Researcher: The target is a thioredoxin domain-containing protein from Dyadobacter, with this sequence: MFRKLFFLFLLLAASNGFAQTAAGTKKIAPFQIRLVNGQQYTSSQLAAGPVVLIYFSPDCEHCQDFTKDLLKNYSVVANKQVVMVTFQSMDMLKPFVSQHSLGTYPNFKVGTEGTSYLVQRYYQIRSFPYIAIYDKKGNLVRTFEGEQPHSEIFKAMKQI

The starting design is a 63-residue minibinder: GLLVLHSEEGLALMFDRDDDGIDAAFFFSKEENRLYEVDEDEFLELLDEYFPGARDEFDRQFQ

Computed backbone of the complex, before any changes:
């Protein structure tokens, strides 16, 4: 449901463009992550098309379970860009990537933002995994946080 | 509270003050393809430069 911009909102939006973190118009976080191969990857390097952003921790059991199930159901994201972001060190990230063979999936970018915590702050993440689903126009369609039924997450991924 | 501004050119500014009053500020430069962590003074300089008029929103939310 789109709420028409009120006159007051239009005044604030005009001075700030369309930059807000409110639901419905939120852009993907301006992330910078380091991949396991040592290279940086940023939000500006995303191609046009749908994006699934996943915030996780390698030592989180729900994150492990979700990753296994996502890869078991890979068709739901096979034609989408998947960005997996953690705050944990490369020493924790590398075993996770190896364990799940994430380097074999060409549409996955898996990295750490380190101690900047920009992505975690941007989404105000309180529990893992956090999933943000963007359509091909860059609009936020759905978010999920914590332990959620995987079938509901996959249903949302199919619809973008 | 959180204040985020995106330009159509892909530049972004972000200022966050958490519940404990700890600040974090960021500048994403699409031109440099790089994220900078900045202090409040530098954030405000960038805010005035790239989002003229947004200073009022910052002042209302954080001052």
């Amino acid at each position: 449901m789109f709420r028409k911009l009120f006159f007051l909102f239009l005044l604030l939006a005009a001075s700030n463009g369309f930059a807000q973190t409110a639901a419905g118009t939120k852009k993907i976080a301006p992330f910078q992550i380091r991949l396991v191969n040592g290279q940086q990857y940023t939000s500006s390097q995303l191609a046009a098309g749908p994006v699934v952003l996943i915030y996780f921790s390698p030592d989180c059991e729900h994150c492990q379970d979700f990753t296994k199930d996502l890869l078991k159901n890979y068709s739901v994201v096979a034609n989408k860009q998947v960005v997996m972001v953690t705050f944990q060190s490369m020493d924790m990230l590398k075993p996770f990537v190896s364990q799940h063979s994430l380097g074999t999936y060409p549409n996955f970018k898996v990295g750490t933002e380190g101690t900047s915590y920009l992505v975690q702050r941007y989404y105000q993440i309180r529990s893992f995994p956090y999933i943000a689903i963007y359509d091909k126009k860059g609009n936020l369609v759905r978010t999920f946080e914590g332990e959620q039924p995987h079938s509901e997450i996959f249903k949302a991924m199919k619809q973008i | 509270g959180l204040l985020v501004l995106h330009s159509e050119e892909g530049l972004a500014l972000m200022f966050d003050r958490d519940d404990d009053g700890i600040d974090a500020a960021f500048f994403f430069s699409k031109e440099e393809n790089r994220l900078y962590e900045v202090d409040e003074d530098e954030f405000l300089e960038l805010l005035d430069e790239y989002f003229p008029g947004a200073r009022d929103e910052f002042d209302r939310q954080f001052q």

Modeller: Every structure and binding outcome here is computed, and nothing is measured.

Researcher: What does G53E, in a binder loop, do?

Modeller: It is predicted to weaken binding, so the starting design stays. Binder G53 has no consistent contact with the target, yet with glutamate there the binder cannot be placed reliably. Glycine allows backbone shapes that other residues resist, and the loop may need one, but the contacts do not explain the result.

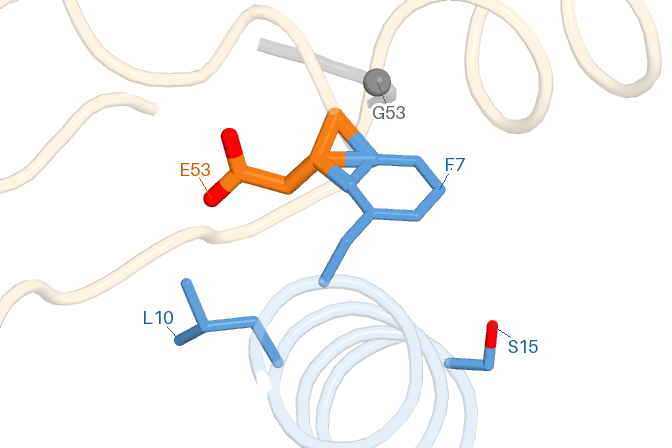
Binder swap G53E, with the old residue in gray, the new side chain in orange and target F7, L10 and S15 in blue. Each close-up shows one of several predicted models, with close polar atoms joined by dashes; the discussion ignores those that don't recur across predictions.

Researcher: How about F26Y, on the binder's third strand?

Modeller: Predicted binding weakens sharply, and the swap is dropped. Binder F26 rests against target S116 and L118, whereas the tyrosine candidate has no dependable binding arrangement. Tyrosine adds only a hydroxyl, so this spot may lack either the room for it or a hydrogen-bond partner to make up for burying it.

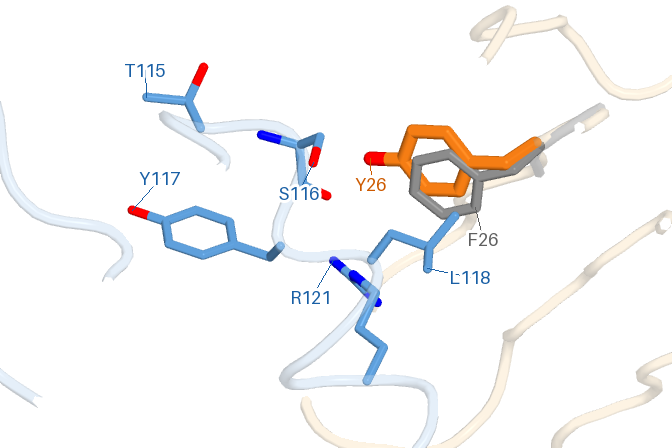
Binder F26Y overlaid on the earlier pose, with target S116, Y117, L118 and R121.

Researcher: And A12M, on the second strand?

Modeller: This is predicted to weaken binding greatly, so alanine stays. Binder A12 sits against target P30, and with methionine the placement of the binder becomes uncertain. A methyl group probably suits the close approach to the proline ring, where a longer side chain would push the surfaces apart.

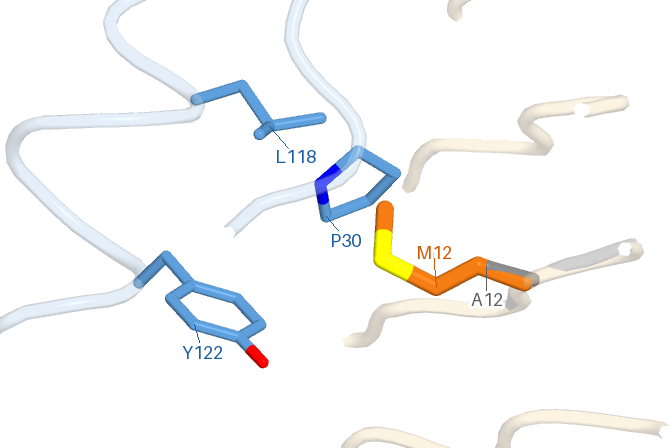
Binder A12M overlaid on the earlier pose, with target P30, L118 and Y122.

Researcher: What happens with H6F/D16F, on the first and second strands?

Modeller: The pair is predicted to strengthen binding, and this candidate becomes the best design so far. Binder H6 lies against target K27 and hydrogen-bonds to Y122. In a shifted pose, F6 gives up that bond but touches target Q20, K27, P30 and Y122. Binder D16 forms a salt bridge with target R121, while F16 leans on that same arginine.

Phenyl rings can cover proline, tyrosine and the hydrocarbon stretches of lysine and arginine, which may outweigh the lost polar bonds. Because the swaps come together, this candidate cannot credit either alone.

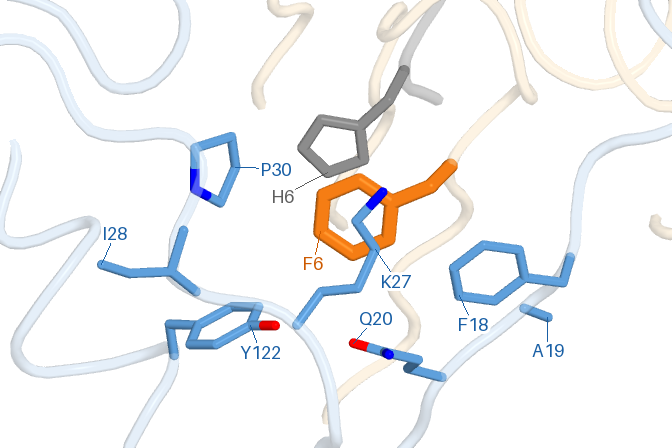
Binder H6F, with target Q20, K27, P30 and Y122.

Researcher: Building on that, what does E8S/F16G do?

Modeller: It brings a large predicted weakening of binding, and neither swap is kept. Binder E8, in the loop between the first two strands, touches target N16, and binder F16 meets target R121. After the swaps, no trustworthy arrangement emerges. Glycine removes the ring and may loosen the strand, while serine removes a negative charge. Either or both could be responsible.

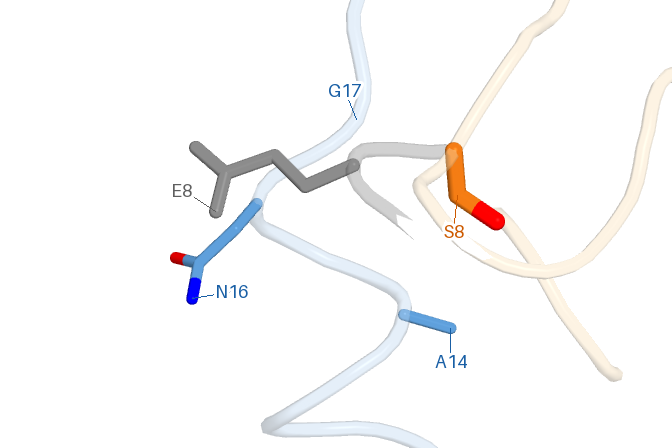
Binder E8S overlaid on the earlier pose, with target A14, N16 and G17.

Researcher: What about F6R?

Modeller: Binding is predicted to be far weaker, so F6 remains. The ring's contacts with target Q20, K27, P30 and Y122 give way to a complex with no reliable geometry. Arginine would put a positive charge near target K27 and offer a poorer nonpolar surface to P30 and Y122, both plausible costs.

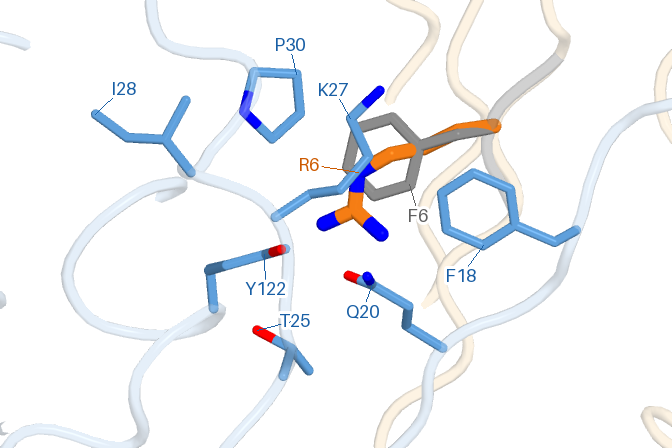
Binder F6R overlaid on the earlier pose, with target Q20, K27, P30 and Y122.

Researcher: How does L35M, on the fourth strand, fare?

Modeller: Predicted binding is essentially unchanged, and leucine is retained. Both residues make a backbone hydrogen bond to target Q32 and nestle against Q32 and L118. That bond does not call for a particular side chain, and flexible, nonpolar methionine seems to fill the space about as well.

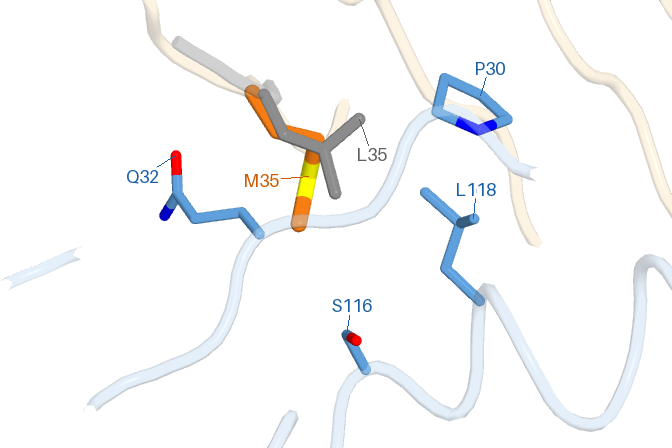
Binder L35M, with target P30, Q32, S116 and L118.

Researcher: What does F6L give?

Modeller: It is predicted to weaken binding and is set aside. The binder shifts, and of the target residues that F6 reaches, L6 keeps K27 but loses Q20, P30 and Y122. Being nonpolar is apparently not enough here, and the broad phenyl ring may be what spans this patch.

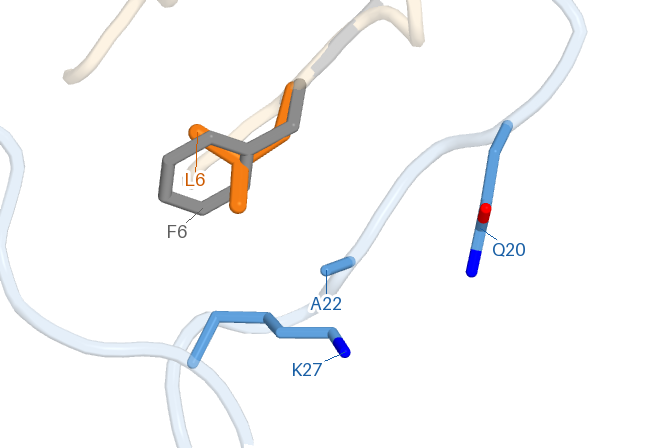
Binder F6L, with the earlier binder overlaid on the new pose, alongside target Q20, A22 and K27.

Researcher: And F28N, on the third strand?

Modeller: Weaker binding is predicted, so F28 stays. Its ring covers target P30, T42 and S44. Binder N28 still touches P30 and hydrogen-bonds to its backbone, while the binder moves and its own K30 meets target S44. Those gains apparently do not repay the loss of the ring's wider coverage.

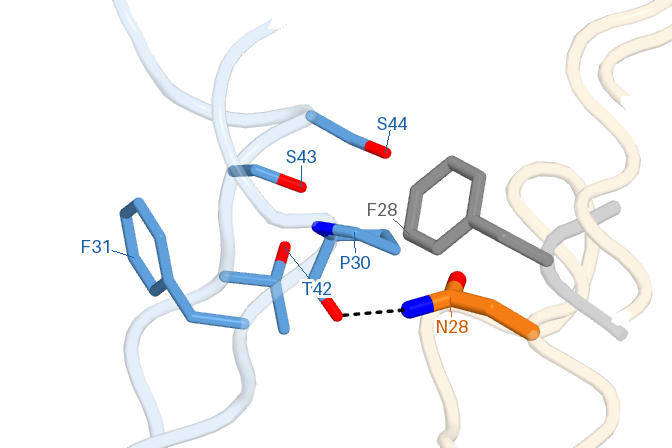
Binder F28N, with target P30, T42 and S44.

Researcher: What is the effect of E8Y?

Modeller: The swap is expected to weaken binding severely and is not carried forward. Binder E8 lies against target N16, but the tyrosine candidate has no convincing placement. Losing the charge or adding a bulky ring could disturb this loop, though the N16 contact alone does not explain so large a change.

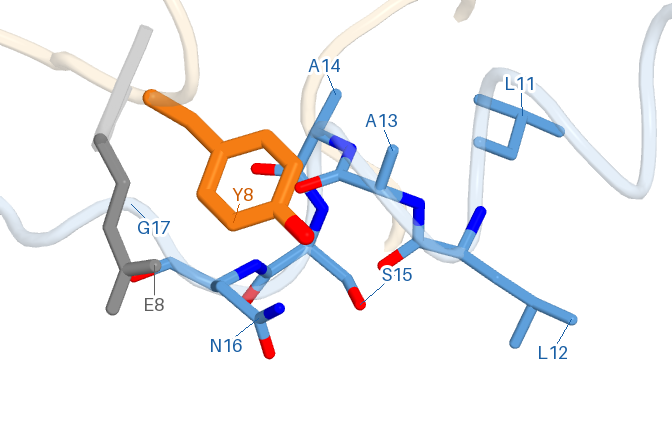
Binder E8Y overlaid on the earlier pose, with target residues L11 through G17.

Researcher: What about E9D, in the same loop?

Modeller: It is predicted to strengthen binding, making H6F/E9D/D16F the best design so far. Binder E9 only grazes target A13 and A14, and D9 has no persistent partner as the pose changes. Aspartate keeps the charge on a shorter side chain and might favor a different loop shape, but no direct contact accounts for the gain.

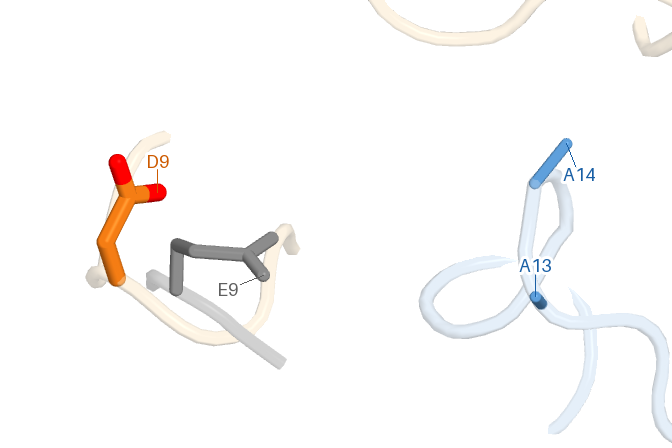
Binder E9D, with target A13 and A14.

Researcher: On that design, how does E8D do?

Modeller: Modelled binding stays about level, so E8 is kept. In this design neither glutamate nor aspartate at position 8 holds a regular contact with the target. The binder repositions, and its A24 loses touch with target R121 without a clear net cost. Preserving the negative charge may be why this swap is tolerated.

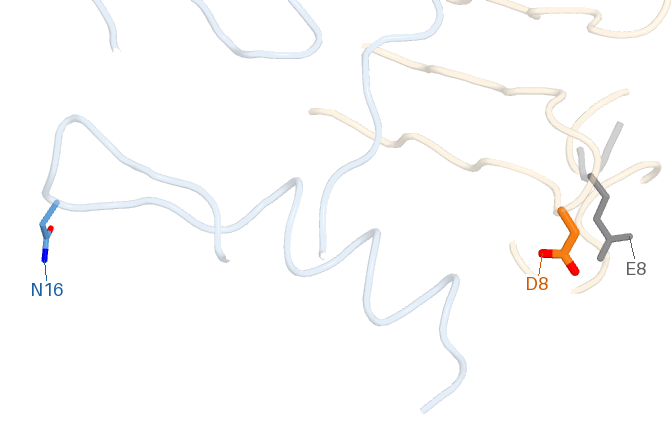
Binder E8D, with target N16.

Researcher: What does L35F do?

Modeller: The prediction is much weaker binding, and L35 remains. Binder F35 keeps the backbone hydrogen bond to target Q32 and the contacts with Q32 and L118, and even reaches S116, so the contacts alone do not explain the loss. The pose does move, however. Since methionine is tolerated, a rigid ring may be too bulky where an aliphatic chain fits.

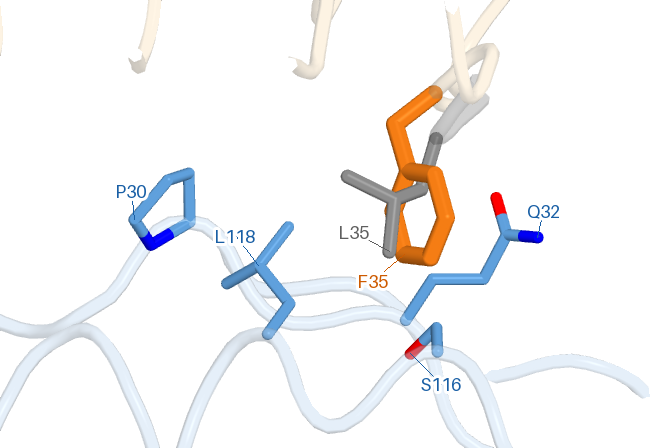
Binder L35F, with target P30, Q32, S116 and L118.

Researcher: How about A24R/F28T, both on the third strand?

Modeller: Together they are predicted to weaken binding, and both are dropped. Binder A24 touches target R121, whereas R24, in an altered pose, hydrogen-bonds to the backbone of target T115 and lies against S116. Binder T28 only brushes target P30, where F28 covers P30, T42 and S44. Losing the ring is a plausible cause, given F28N, but the arginine's effect cannot be separated out.

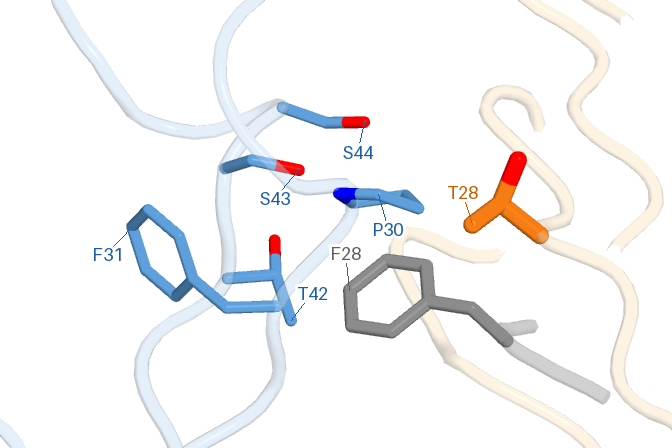
Binder F28T, with target P30, T42 and S44.

Researcher: And E8K?

Modeller: Predicted binding weakens steeply, so glutamate stays. Binder E8 has no lasting target partner here, yet lysine leaves the binder's position unresolved. Aspartate is tolerated while tyrosine, lysine and the pair containing serine all fare badly, which suggests that negative charge matters. The contacts do not show why.

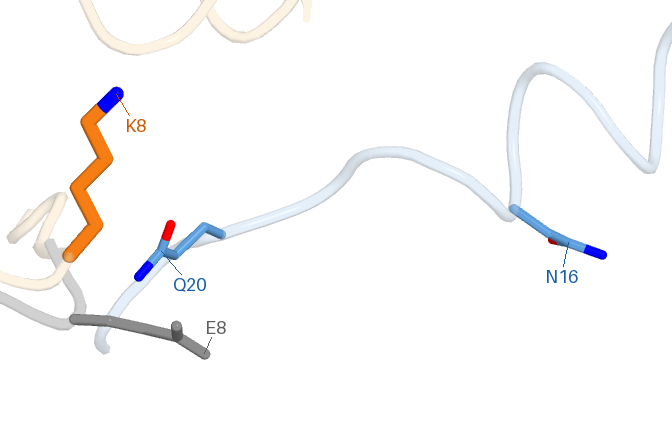
Binder E8K, with target N16 and Q20.

Researcher: What happens with L11K, on the second strand?

Modeller: Binding is predicted to strengthen, and L11K joins the best design so far. Neither leucine nor lysine consistently touches the target, although the binder settles differently. Lysine might suit a position facing water better, but that is conjecture, and the contacts offer no explanation.

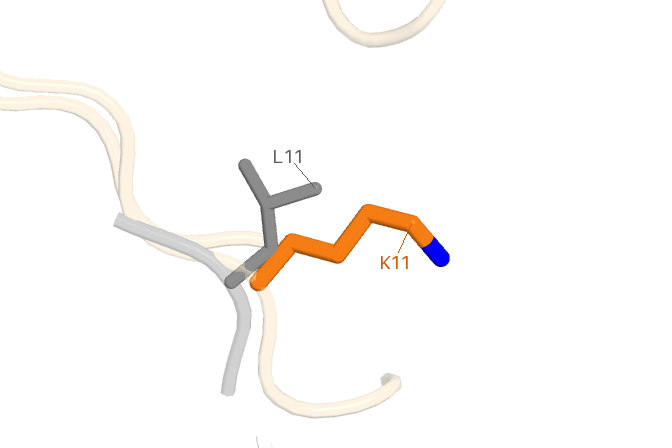
Binder L11K, with no target residue close enough to be drawn.

Researcher: What does F16D do in that design?

Modeller: It is predicted to weaken binding by a wide margin, so F16 is kept. The ring rests on target R121 and Y122, while aspartate restores the salt bridge to R121. As the pose shifts, binder L2 gains contact with target R121 and Y122, and binder D23 forms a salt bridge with R121, but binder F6 loses target P30.

This candidate isolates position 16. The ring appears to be worth more than the salt bridges, perhaps because exposed charges are already well satisfied by water, and perhaps because it helps hold F6 in place.

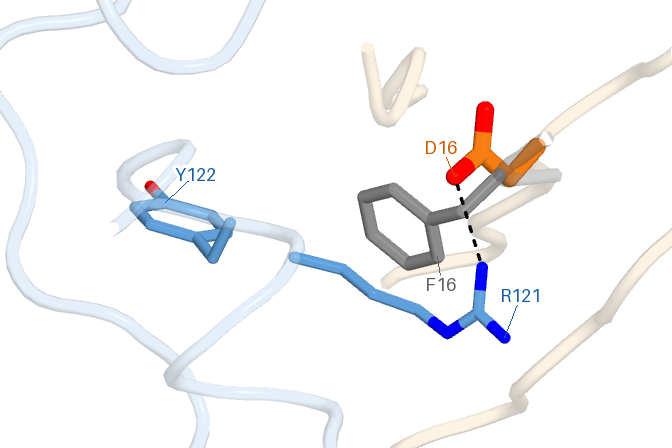
Binder F16D, with target R121 and Y122.

Researcher: What about F51N, in a binder loop?

Modeller: Far weaker binding is predicted, and the swap is discarded. Binder F51 makes no sustained contact with the target, yet the asparagine candidate cannot be positioned with confidence. The ring may support the binder's own fold, though the interface contacts cannot confirm that.

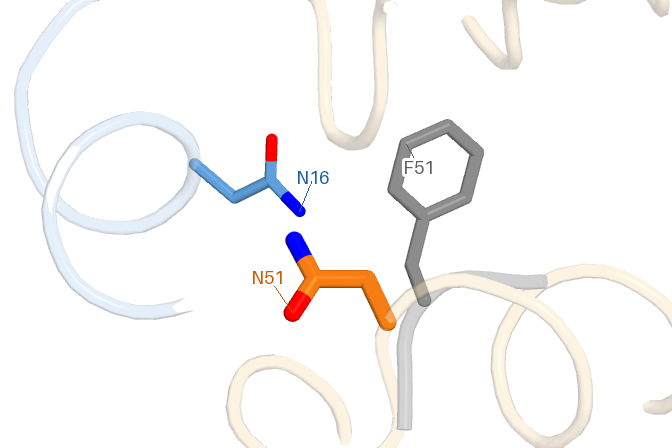
Binder F51N overlaid on the earlier pose, with target N16.

Researcher: Which design is best overall?

Modeller: The one carrying H6F/E9D/L11K/D16F. It is predicted to bind far more strongly than the starting design, and its interface is modelled with confidence.

Its sequence is: GLLVLFSEDGKALMFFRDDDGIDAAFFFSKEENRLYEVDEDEFLELLDEYFPGARDEFDRQFQ

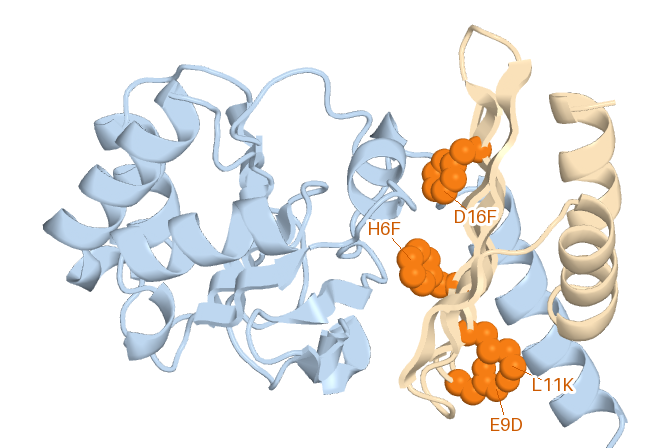
The whole final complex, with the target in pale blue, the binder in pale orange and the side chains of H6F/E9D/L11K/D16F as orange spheres.

Researcher: What does this target want from a binder?

Modeller: The predictions favor a largely nonpolar face of strands laid over target P30, L118, R121 and Y122. Phenylalanine is preferred at binder position 6, against target K27, P30 and Y122; at 16, against R121 and Y122; at 26, against S116 and L118; and at 28, against P30, T42 and S44. Binder position 12 does better small, and 35 takes leucine or methionine, with a backbone hydrogen bond to target Q32.

The rest of the interface is not tested by single swaps. Binder L2 meets target Q20 and T21, V4 meets Y122, M14 meets P30 and L118, A24 meets R121, and N33 hydrogen-bonds to T42. Away from direct contact, the predictions favor an acidic residue at binder position 8, along with D9, K11, F51 and G53, for less certain reasons.

They argue against trading the interface rings for smaller or charged residues, even when a hydrogen bond or salt bridge is gained. They also disfavor a hydroxyl on the ring at binder position 26, a long side chain at 12, an aromatic ring at 35 and loss of the negative charge at 8.